Biochemist: The target is an N-acetyltransferase domain-containing protein from a marine metagenome.

Target sequence: MNMELKPVTVDDAEFLFDLLKQREGTVNISHKSLPDWKEHIQYVKKHDYQSWDIIWVENTRIGNIYLTKNNEIGIFIDKKFQFHGYGSKALEEFMKKNGKKRYLANINPTNYKSIQFFGKHGFTHIQNTYHKKID

Starting minibinder: QEDEDAEEEVEAVLASGDPDVILSAYKSLAAGFRYRASSPDTDPAELRRLRRMMRRVARELRRVLAQQQAQAQ

Modelled complex:
């Protein structure tokens, strides 16, 4: 299997938008609504991530992975390419590529798949974050 | 190593015990199967692997749902 991590460009915006649509149904604590297309394009052009890559296998985009200014990793694999081990390979290659001393992941406590995924890659629990919504 | 990682993805889903998570995984595997099956160049072993994973996930979903029904009585 030949995997490549290539920096996001505006040409990836449609693919990334589709991933956002897929993701919305699985995140129960995130309250971000899907942006409109113009907002999405602006975000792709003017993001403040340290690194944001499209994951390619052969000549197919299969997901994306990013690193925030605070060294927080986010990753999402297109549903039709899940269960192939691509997430694990991408995460290890991404961490090697970026060379940080420490990485973080913000994980919804009900997201058992992500907890298991990051845990198997050596991430350990360090804190809980609680919110209080004020109306 | 990809095969081991793919199996671990399935195991994490099965270990969740949550029928919504398990069903979502089945739907993802089915989407992957349809995608691969529509391509004339797909390696048949890939289709067999996906079908095996779908069977395992479907079996666990049925088991979890039946267990929940028994506990609700």
């Amino acid at each position: 299997m030949n995997m490549e991590l290539k920096p996001v460009t505006v040409d990836d915006a449609e693919f990334l938008f589709d991933l956002l649509k897929q993701r919305e149904g699985t995140v129960n604590i995130s309250h971000k609504s899907l942006p409109d297309w113009k907002e999405h394009i602006q975000y792709v052009k003017k993001h403040d991530y340290q690194s944001w890559d499209i994951i390619w296998v052969e000549n197919t985009r299969i997901g994306n992975i990013y690193l925030t200014k605070n060294n927080e990793i986010g990753i999402f694999i297109d549903k039709k390419f899940q269960f192939h081990g691509y997430g694990s390979k991408a995460l290890e290659e991404f961490m090697k590529k970026n060379g940080k001393k420490r990485y973080l992941a913000n994980i919804n406590p009900t997201n058992y798949k992500s907890i298991q995924f990051f845990g198997k890659h050596g991430f350990t629990h360090i804190q809980n974050t609680y919110h209080k919504k004020i109306d | 190593q990809e095969d081991e990682d793919a199996e671990e993805e399935v195991e994490a889903v099965l270990a969740s015990g949550d029928p919504d998570v398990i069903l979502s995984a089945y739907k993802s595997l089915a989407a992957g199967f349809r995608y691969r099956a529509s391509s004339p160049d797909t390696d048949p072993a890939e289709l067999r692997r996906l079908r095996r994973m779908m069977r395992r996930v479907a079996r666990e979903l049925r088991r979890v749902l039946a267990q929940q029904q028994a506990q609700a009585q």

Structural biologist: All the structures and binding outcomes we discuss are computed predictions, not measurements.

Biochemist: What does E2L do, in the binder's first helix?

Structural biologist: Predicted affinity is higher. Glu2 touches only the target's Met1, whereas Leu2 also nestles against Gly85, Tyr86 and Lys89. A hydrophobic side chain probably covers that patch better than a carboxylate. This design becomes the parent, the one later replacements build on.

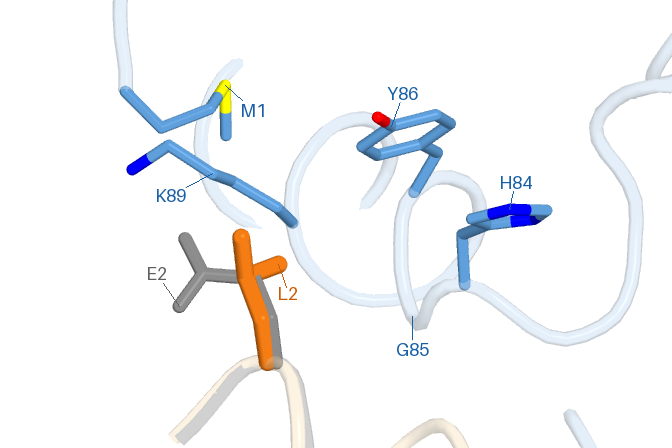
E2L near target Met1, Gly85, Tyr86 and Lys89, with the old side chain gray, the new one orange and target residues blue. Dashes in these pictures mark polar contacts in a single prediction; the text goes by what most predictions agree on, which may be fewer bonds.

Biochemist: And L29Q/R36K, in the second helix?

Structural biologist: Predicted affinity decreases sharply. Gln29 still meets the target's Phe83, but is more polar than leucine. Arg36 hydrogen-bonds to target His84 and Tyr86, which Lys36 only grazes. The binder's Val10 also loses Phe83, and its Glu46 loses His84. Either replacement could be responsible.

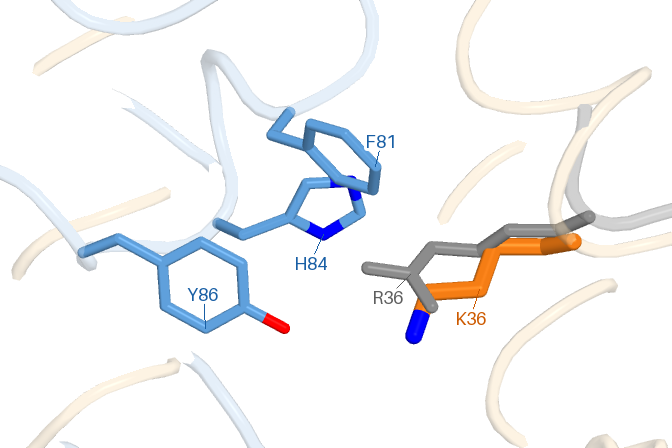
R36K beside target Phe81, His84 and Tyr86.

Biochemist: How about L29K with E46R/L50Q in the third helix?

Structural biologist: That is far inferior by the score, and the model cannot place the binder reliably. In the parent, Leu29 lies against target Phe83, Glu46 hydrogen-bonds to His84, and Leu50 brushes that histidine. Burying a lysine's charge beside Phe83 could be costly, as could reversing the charge at 46.

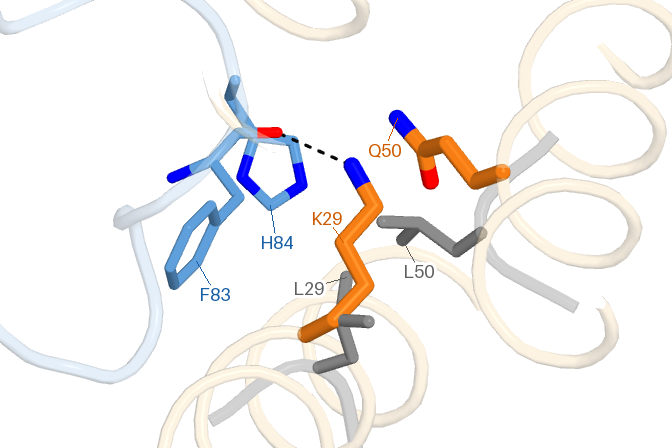
L29K and L50Q with target Phe83 and His84.

Biochemist: What happens with E9R alone, in the first helix?

Structural biologist: It is expected to reduce affinity greatly, and no dependable binding arrangement emerges. Glu9 rests against the target's Phe83 and hydrogen-bonds to the backbone of Phe83 and Gly85. A carboxylate suits backbone NH groups, and arginine, a bulkier hydrogen-bond donor, presumably cannot take over that job.

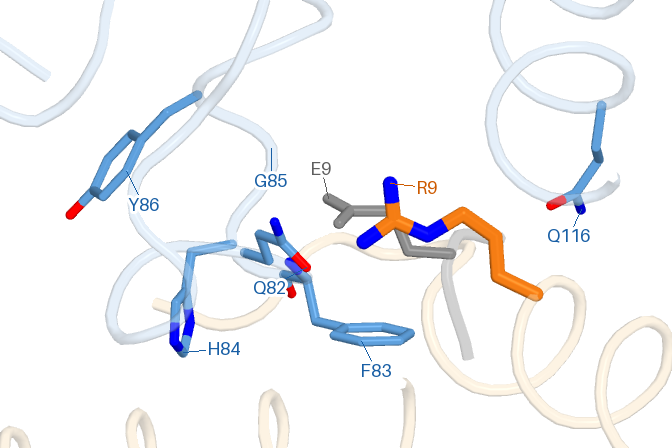
E9R at the target loop containing Phe83, His84 and Gly85.

Biochemist: What about A25I/G32K/Y35L, all in the second helix?

Structural biologist: The set is computed to be very unfavorable, leaving the binder's position uncertain. The parent's Ala25 touches target Phe83, Gly32 skims Lys80, and Tyr35 lies against Lys80 and Phe81. Larger residues at 25 and 32 may crowd the interface, while Leu35 gives up a broad aromatic surface.

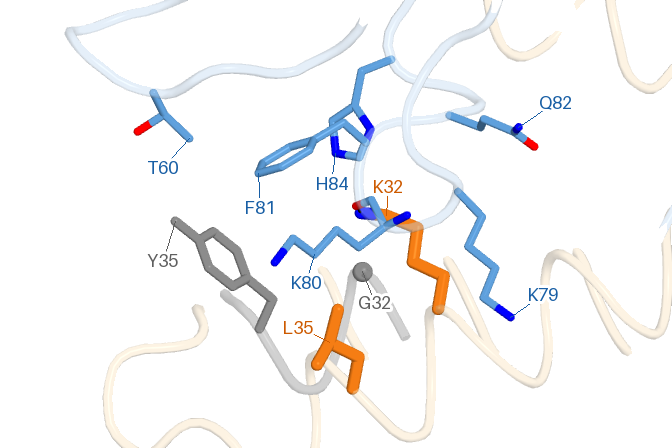
G32K and Y35L near target Lys79, Lys80 and Phe81.

Biochemist: Suppose we take L2Y/L50Y.

Structural biologist: Predicted affinity is much lower. Tyr2 keeps the target's Met1 and Tyr86 and reaches His84, but loses Gly85 and Lys89. Tyr50 turns a glancing contact with His84 into a hydrogen bond. Meanwhile the first helix's contacts rearrange, with binder Glu9 bonding to the backbone of His84 instead of Gly85. The larger rings may disturb its seating.

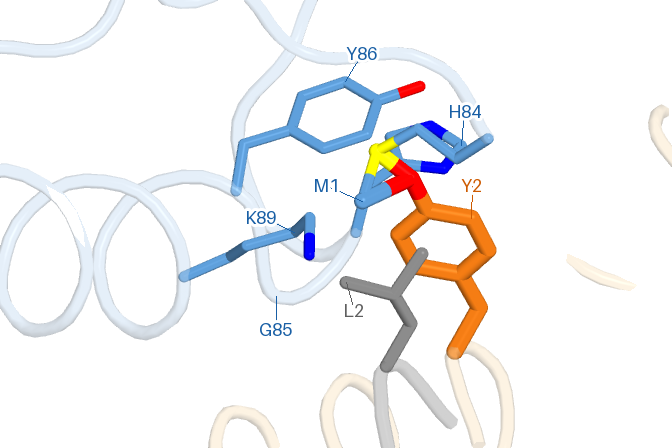
L2Y among target Met1, His84, Gly85, Tyr86 and Lys89.

Biochemist: And E9D/A12K, in the first helix?

Structural biologist: Predicted affinity decreases steeply, with no trustworthy complex to inspect. Aspartate keeps Glu9's charge but may be too short to reach the target backbone. Lys12 also puts a long, charged chain where a small alanine meets target Gln116, so length at 9 is only one possible cause.

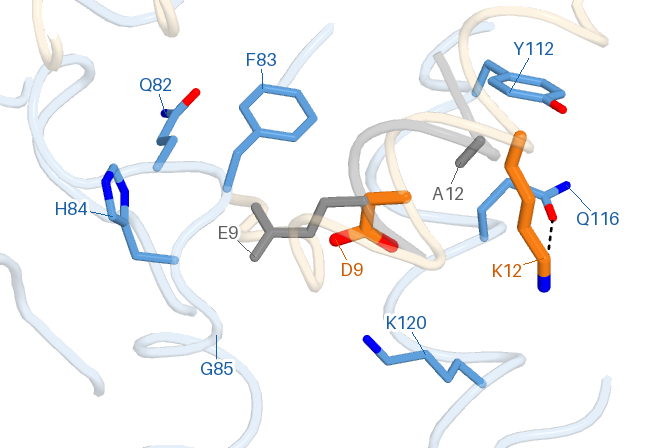
E9D and A12K near target Phe83, Gly85 and Gln116.

Biochemist: How does E8A/E9R/E46Y fare?

Structural biologist: It is far inferior by the score, again without a reliable placement. It removes Glu8, which forms a salt bridge with target Lys120, and Glu46, which bonds to His84. But E9R is very unfavorable by itself, so we learn little about the other two.

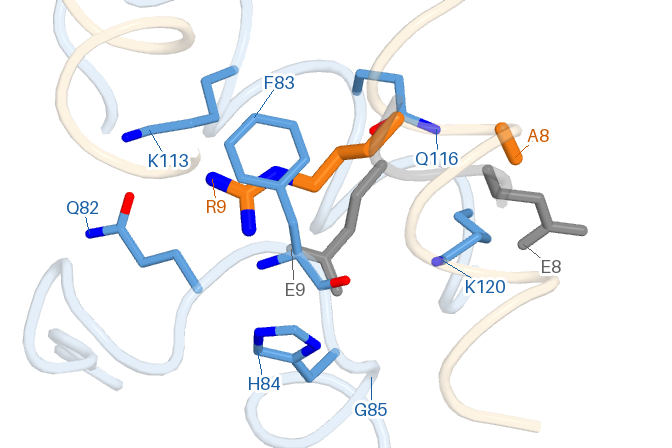
E9R and E8A with target Phe83, Gly85 and Lys120.

Biochemist: What comes of A15D/S24D, in the first and second helices?

Structural biologist: The pair is expected to enhance affinity. Asp15 only brushes target Tyr112, as alanine does. Ser24 has no consistent partner, but Asp24 forms salt bridges with target Lys79 and Lys113. Complementing those positive charges is a plausible explanation, though neither replacement appears alone. Both go into the parent.

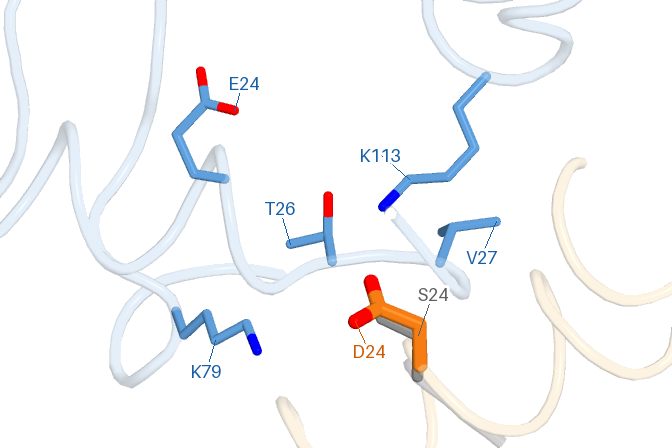
S24D near target Thr26, Val27, Lys79 and Lys113.

Biochemist: And D5H/S16Y/R36Q?

Structural biologist: Predicted affinity is lower. In the first helix, His5 trades aspartate's salt bridge with target Lys120 for a hydrogen bond, while Tyr16 touches Tyr112 just as serine does. Gln36 loses arginine's bond to His84, and the binder's Val21 and Asp24 both lose target Lys113. Weaker charge pairing may contribute.

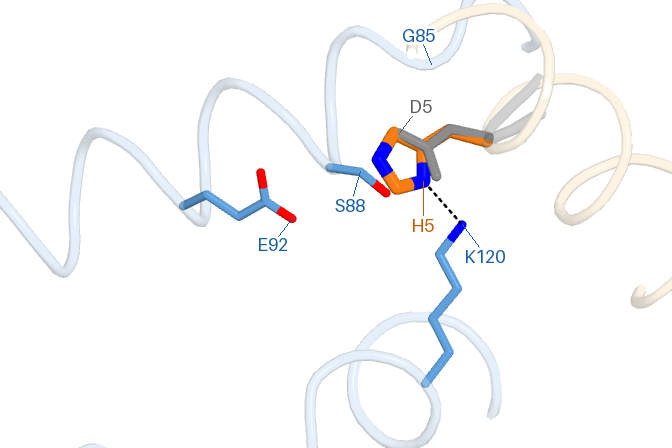
D5H beside target Gly85, Ser88 and Lys120.

Biochemist: What about E8D/S28A/T42P?

Structural biologist: This is computed to be favorable. Asp8 retains the salt bridge to target Lys120. Ala28, in the second helix, stays against Lys79 but gives up serine's hydrogen bond to Gln82. Pro42, like threonine, sits in a loop without a steady target partner, and might stiffen it.

Elsewhere, binder Asp5 gains target Gly85, Glu9 adds a bond to the His84 backbone, and Asp15 settles against Tyr112, although Asp24 loses its bridge to Lys113. The first helix may sit better, but no single replacement can take the credit. All three are carried forward.

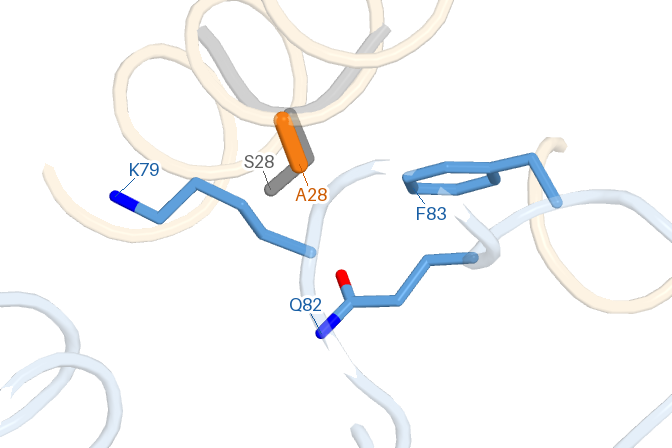
S28A near target Lys79, Gln82 and Phe83.

Biochemist: What does V21E/R36E do, in the second helix?

Structural biologist: Predicted affinity is about the same. Val21 leans on target Lys113, whereas Glu21 touches Tyr112 and hydrogen-bonds to the backbone of both. Glu36 loses contacts that are already faint for arginine in this parent, and binder Glu9 loses its bond to target His84. Gains and losses may cancel, and the parent stays.

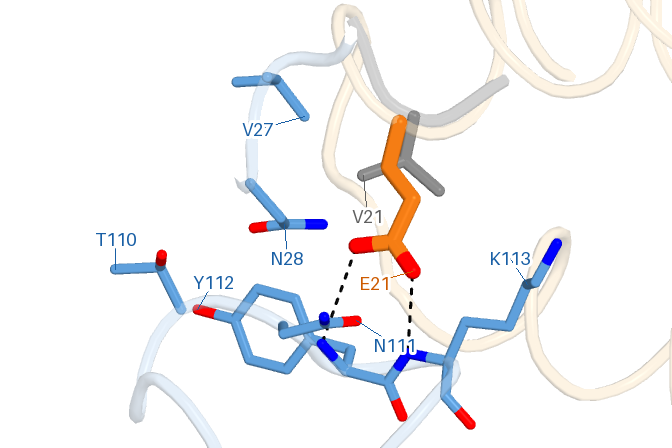
V21E beside target Asn28, Tyr112 and Lys113.

Biochemist: And V21E/P44R?

Structural biologist: That pair is inferior by the score. Glu21 bonds to the target's Tyr112 backbone. Position 44, in the third helix, has no steady target contact as proline or arginine, yet binder Arg49 loses its bonds to target Phe83 and His84, and Glu9 loses His84. Removing the proline might alter that helix, but this is an inference.

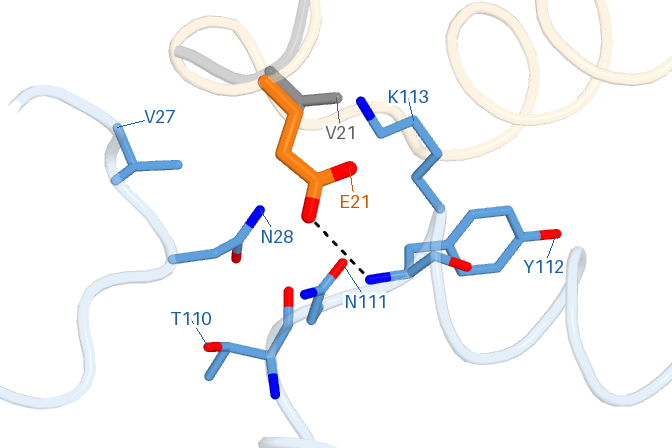
V21E with target Asn111, Tyr112 and Lys113.

Biochemist: How about A45R/E60R, in the third helix?

Structural biologist: Predicted affinity is essentially unchanged, so neither is kept. These positions make no lasting target contact before or after, which probably explains the tolerance. Binder Arg36 gains contact with target His84, to no evident benefit.

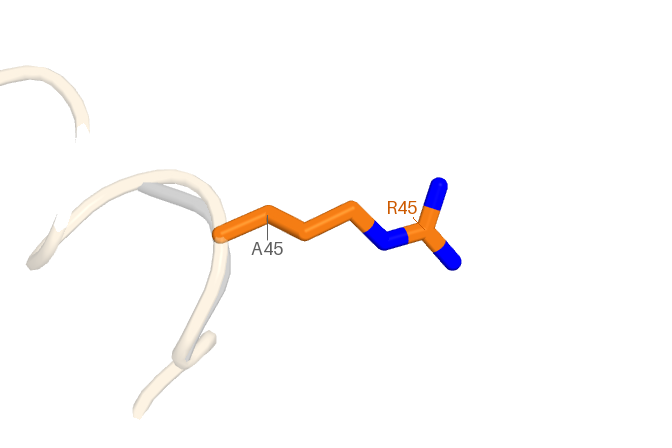
A45R, with no target residue close enough to be drawn.

Biochemist: And E4Q/V21E?

Structural biologist: It is about level by the score, and the parent stands. Position 4, in the first helix, has no regular target partner either way. Glu21 bonds to target Asn28 and the Tyr112 backbone, while binder Glu9 loses His84 and Val13 loses Lys113. In each pairing, Glu21 makes new hydrogen bonds without a net predicted gain.

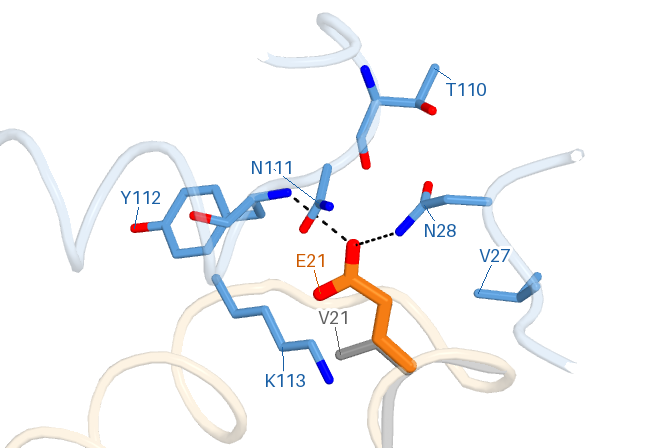
V21E near target Val27, Asn28 and Tyr112.

Biochemist: What happens with D8N/E9T/D24E?

Structural biologist: Predicted affinity decreases greatly, and the binder shifts. Neutral Asn8 loses the salt bridge to target Lys120. Thr9 still touches Phe83 but makes none of glutamate's backbone bonds. Asp24 only skims target Thr26 and Val27 in this parent, and Glu24 has no steady partner. The lost polar anchors at 8 and 9 seem the likeliest cause.

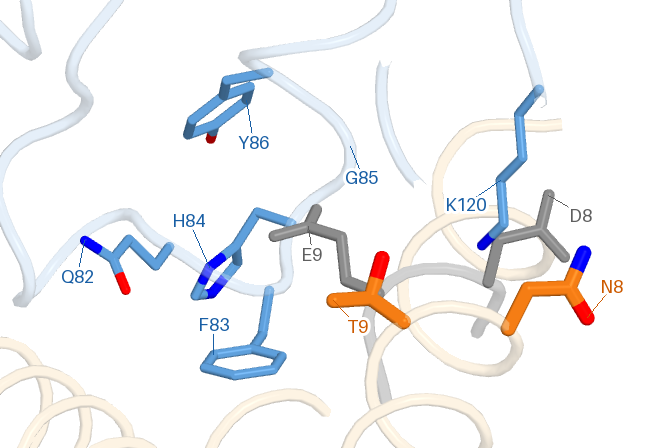
E9T and D8N with target Phe83, His84, Gly85 and Lys120.

Biochemist: And E9M/A28V/A31D?

Structural biologist: These are expected to reduce affinity severely, and the model finds no convincing placement. Methionine has roughly glutamate's reach but lacks the carboxylate that bonds to the target backbone. The parent's Ala28 touches target Lys79, and Ala31 touches Lys79 and Lys80, so larger side chains might not fit there, even an acidic one.

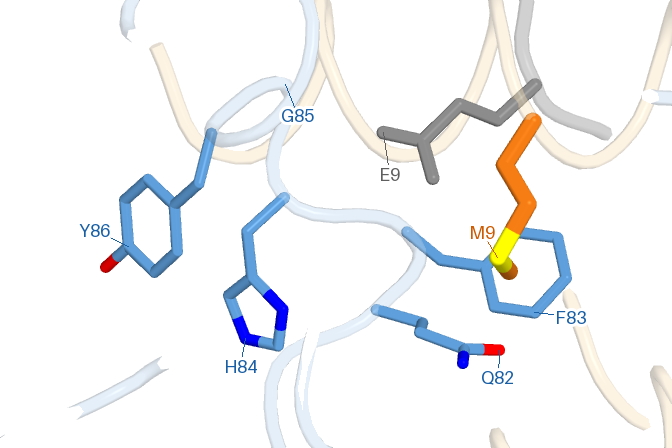
E9M laid onto the parent's pose, beside target Phe83, His84 and Gly85.

Biochemist: What about L29F alone?

Structural biologist: Predicted affinity is lower. Phe29 contacts the target's Phe83, as leucine does. Binder Ala28 gains Phe83 and Arg36 bonds to the Lys80 backbone, while Asp5 loses Gly85. Those contacts don't clearly explain the decrease, though leucine may simply fit the space better.

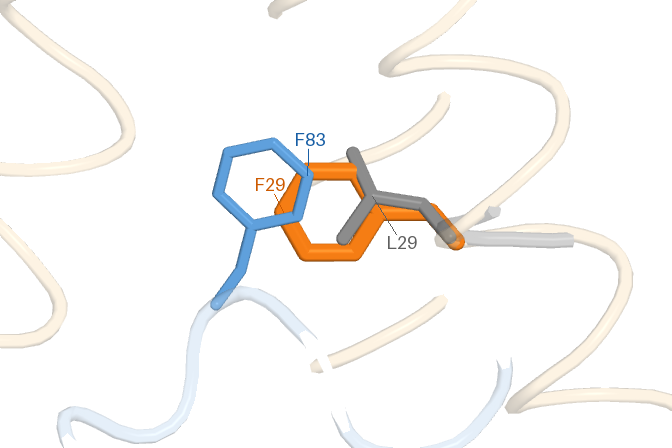
L29F next to target Phe83.

Biochemist: Which design is best overall?

Structural biologist: The one carrying E2L/E8D/A15D/S24D/S28A/T42P. Its predicted affinity is far higher than the starting design's, and its interface is modelled with confidence.

Final sequence: QLDEDAEDEVEAVLDSGDPDVILDAYKALAAGFRYRASSPDPDPAELRRLRRMMRRVARELRRVLAQQQAQAQ

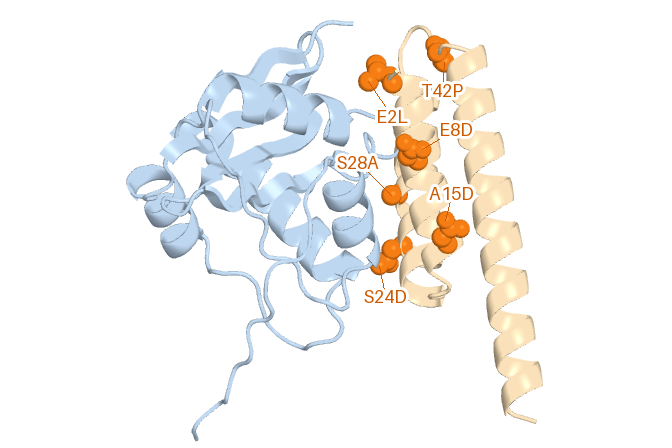
The final complex, with the target pale blue, the binder pale orange and side chains that differ from the start shown as orange spheres.

Biochemist: So what does this target want from a binder?

Structural biologist: The predictions favor a close fit around the target's Phe83, His84 and Gly85. Binder Glu9 bonds to that loop's backbone, and every variant replacing it is computed to be very unfavorable, although only arginine appears alone. Binder Val10, Val13, Ala25 and Leu29 give Phe83 a compact hydrophobic surround, while Glu46 and Arg49 offer hydrogen bonds to His84.

Around that center, the predictions favor leucine at binder position 2, against target Met1, Gly85, Tyr86 and Lys89, and acidic residues at 5 and 8, facing Lys120. The best design has alanines at 28 and 31 beside target Lys79, and Tyr35 against Lys80 and Phe81. Its Asp15 and Asp24 arrive as a favorable pair, but Asp24's salt bridges do not persist.

The predictions argue against replacing Glu9, putting phenylalanine at 29 and, less certainly, introducing polar residues at 29 or bulk at the small interface positions. Extra hydrogen bonds, like those from Glu21 or Tyr50, do not guarantee higher predicted affinity, perhaps because they come with losses at the central loop.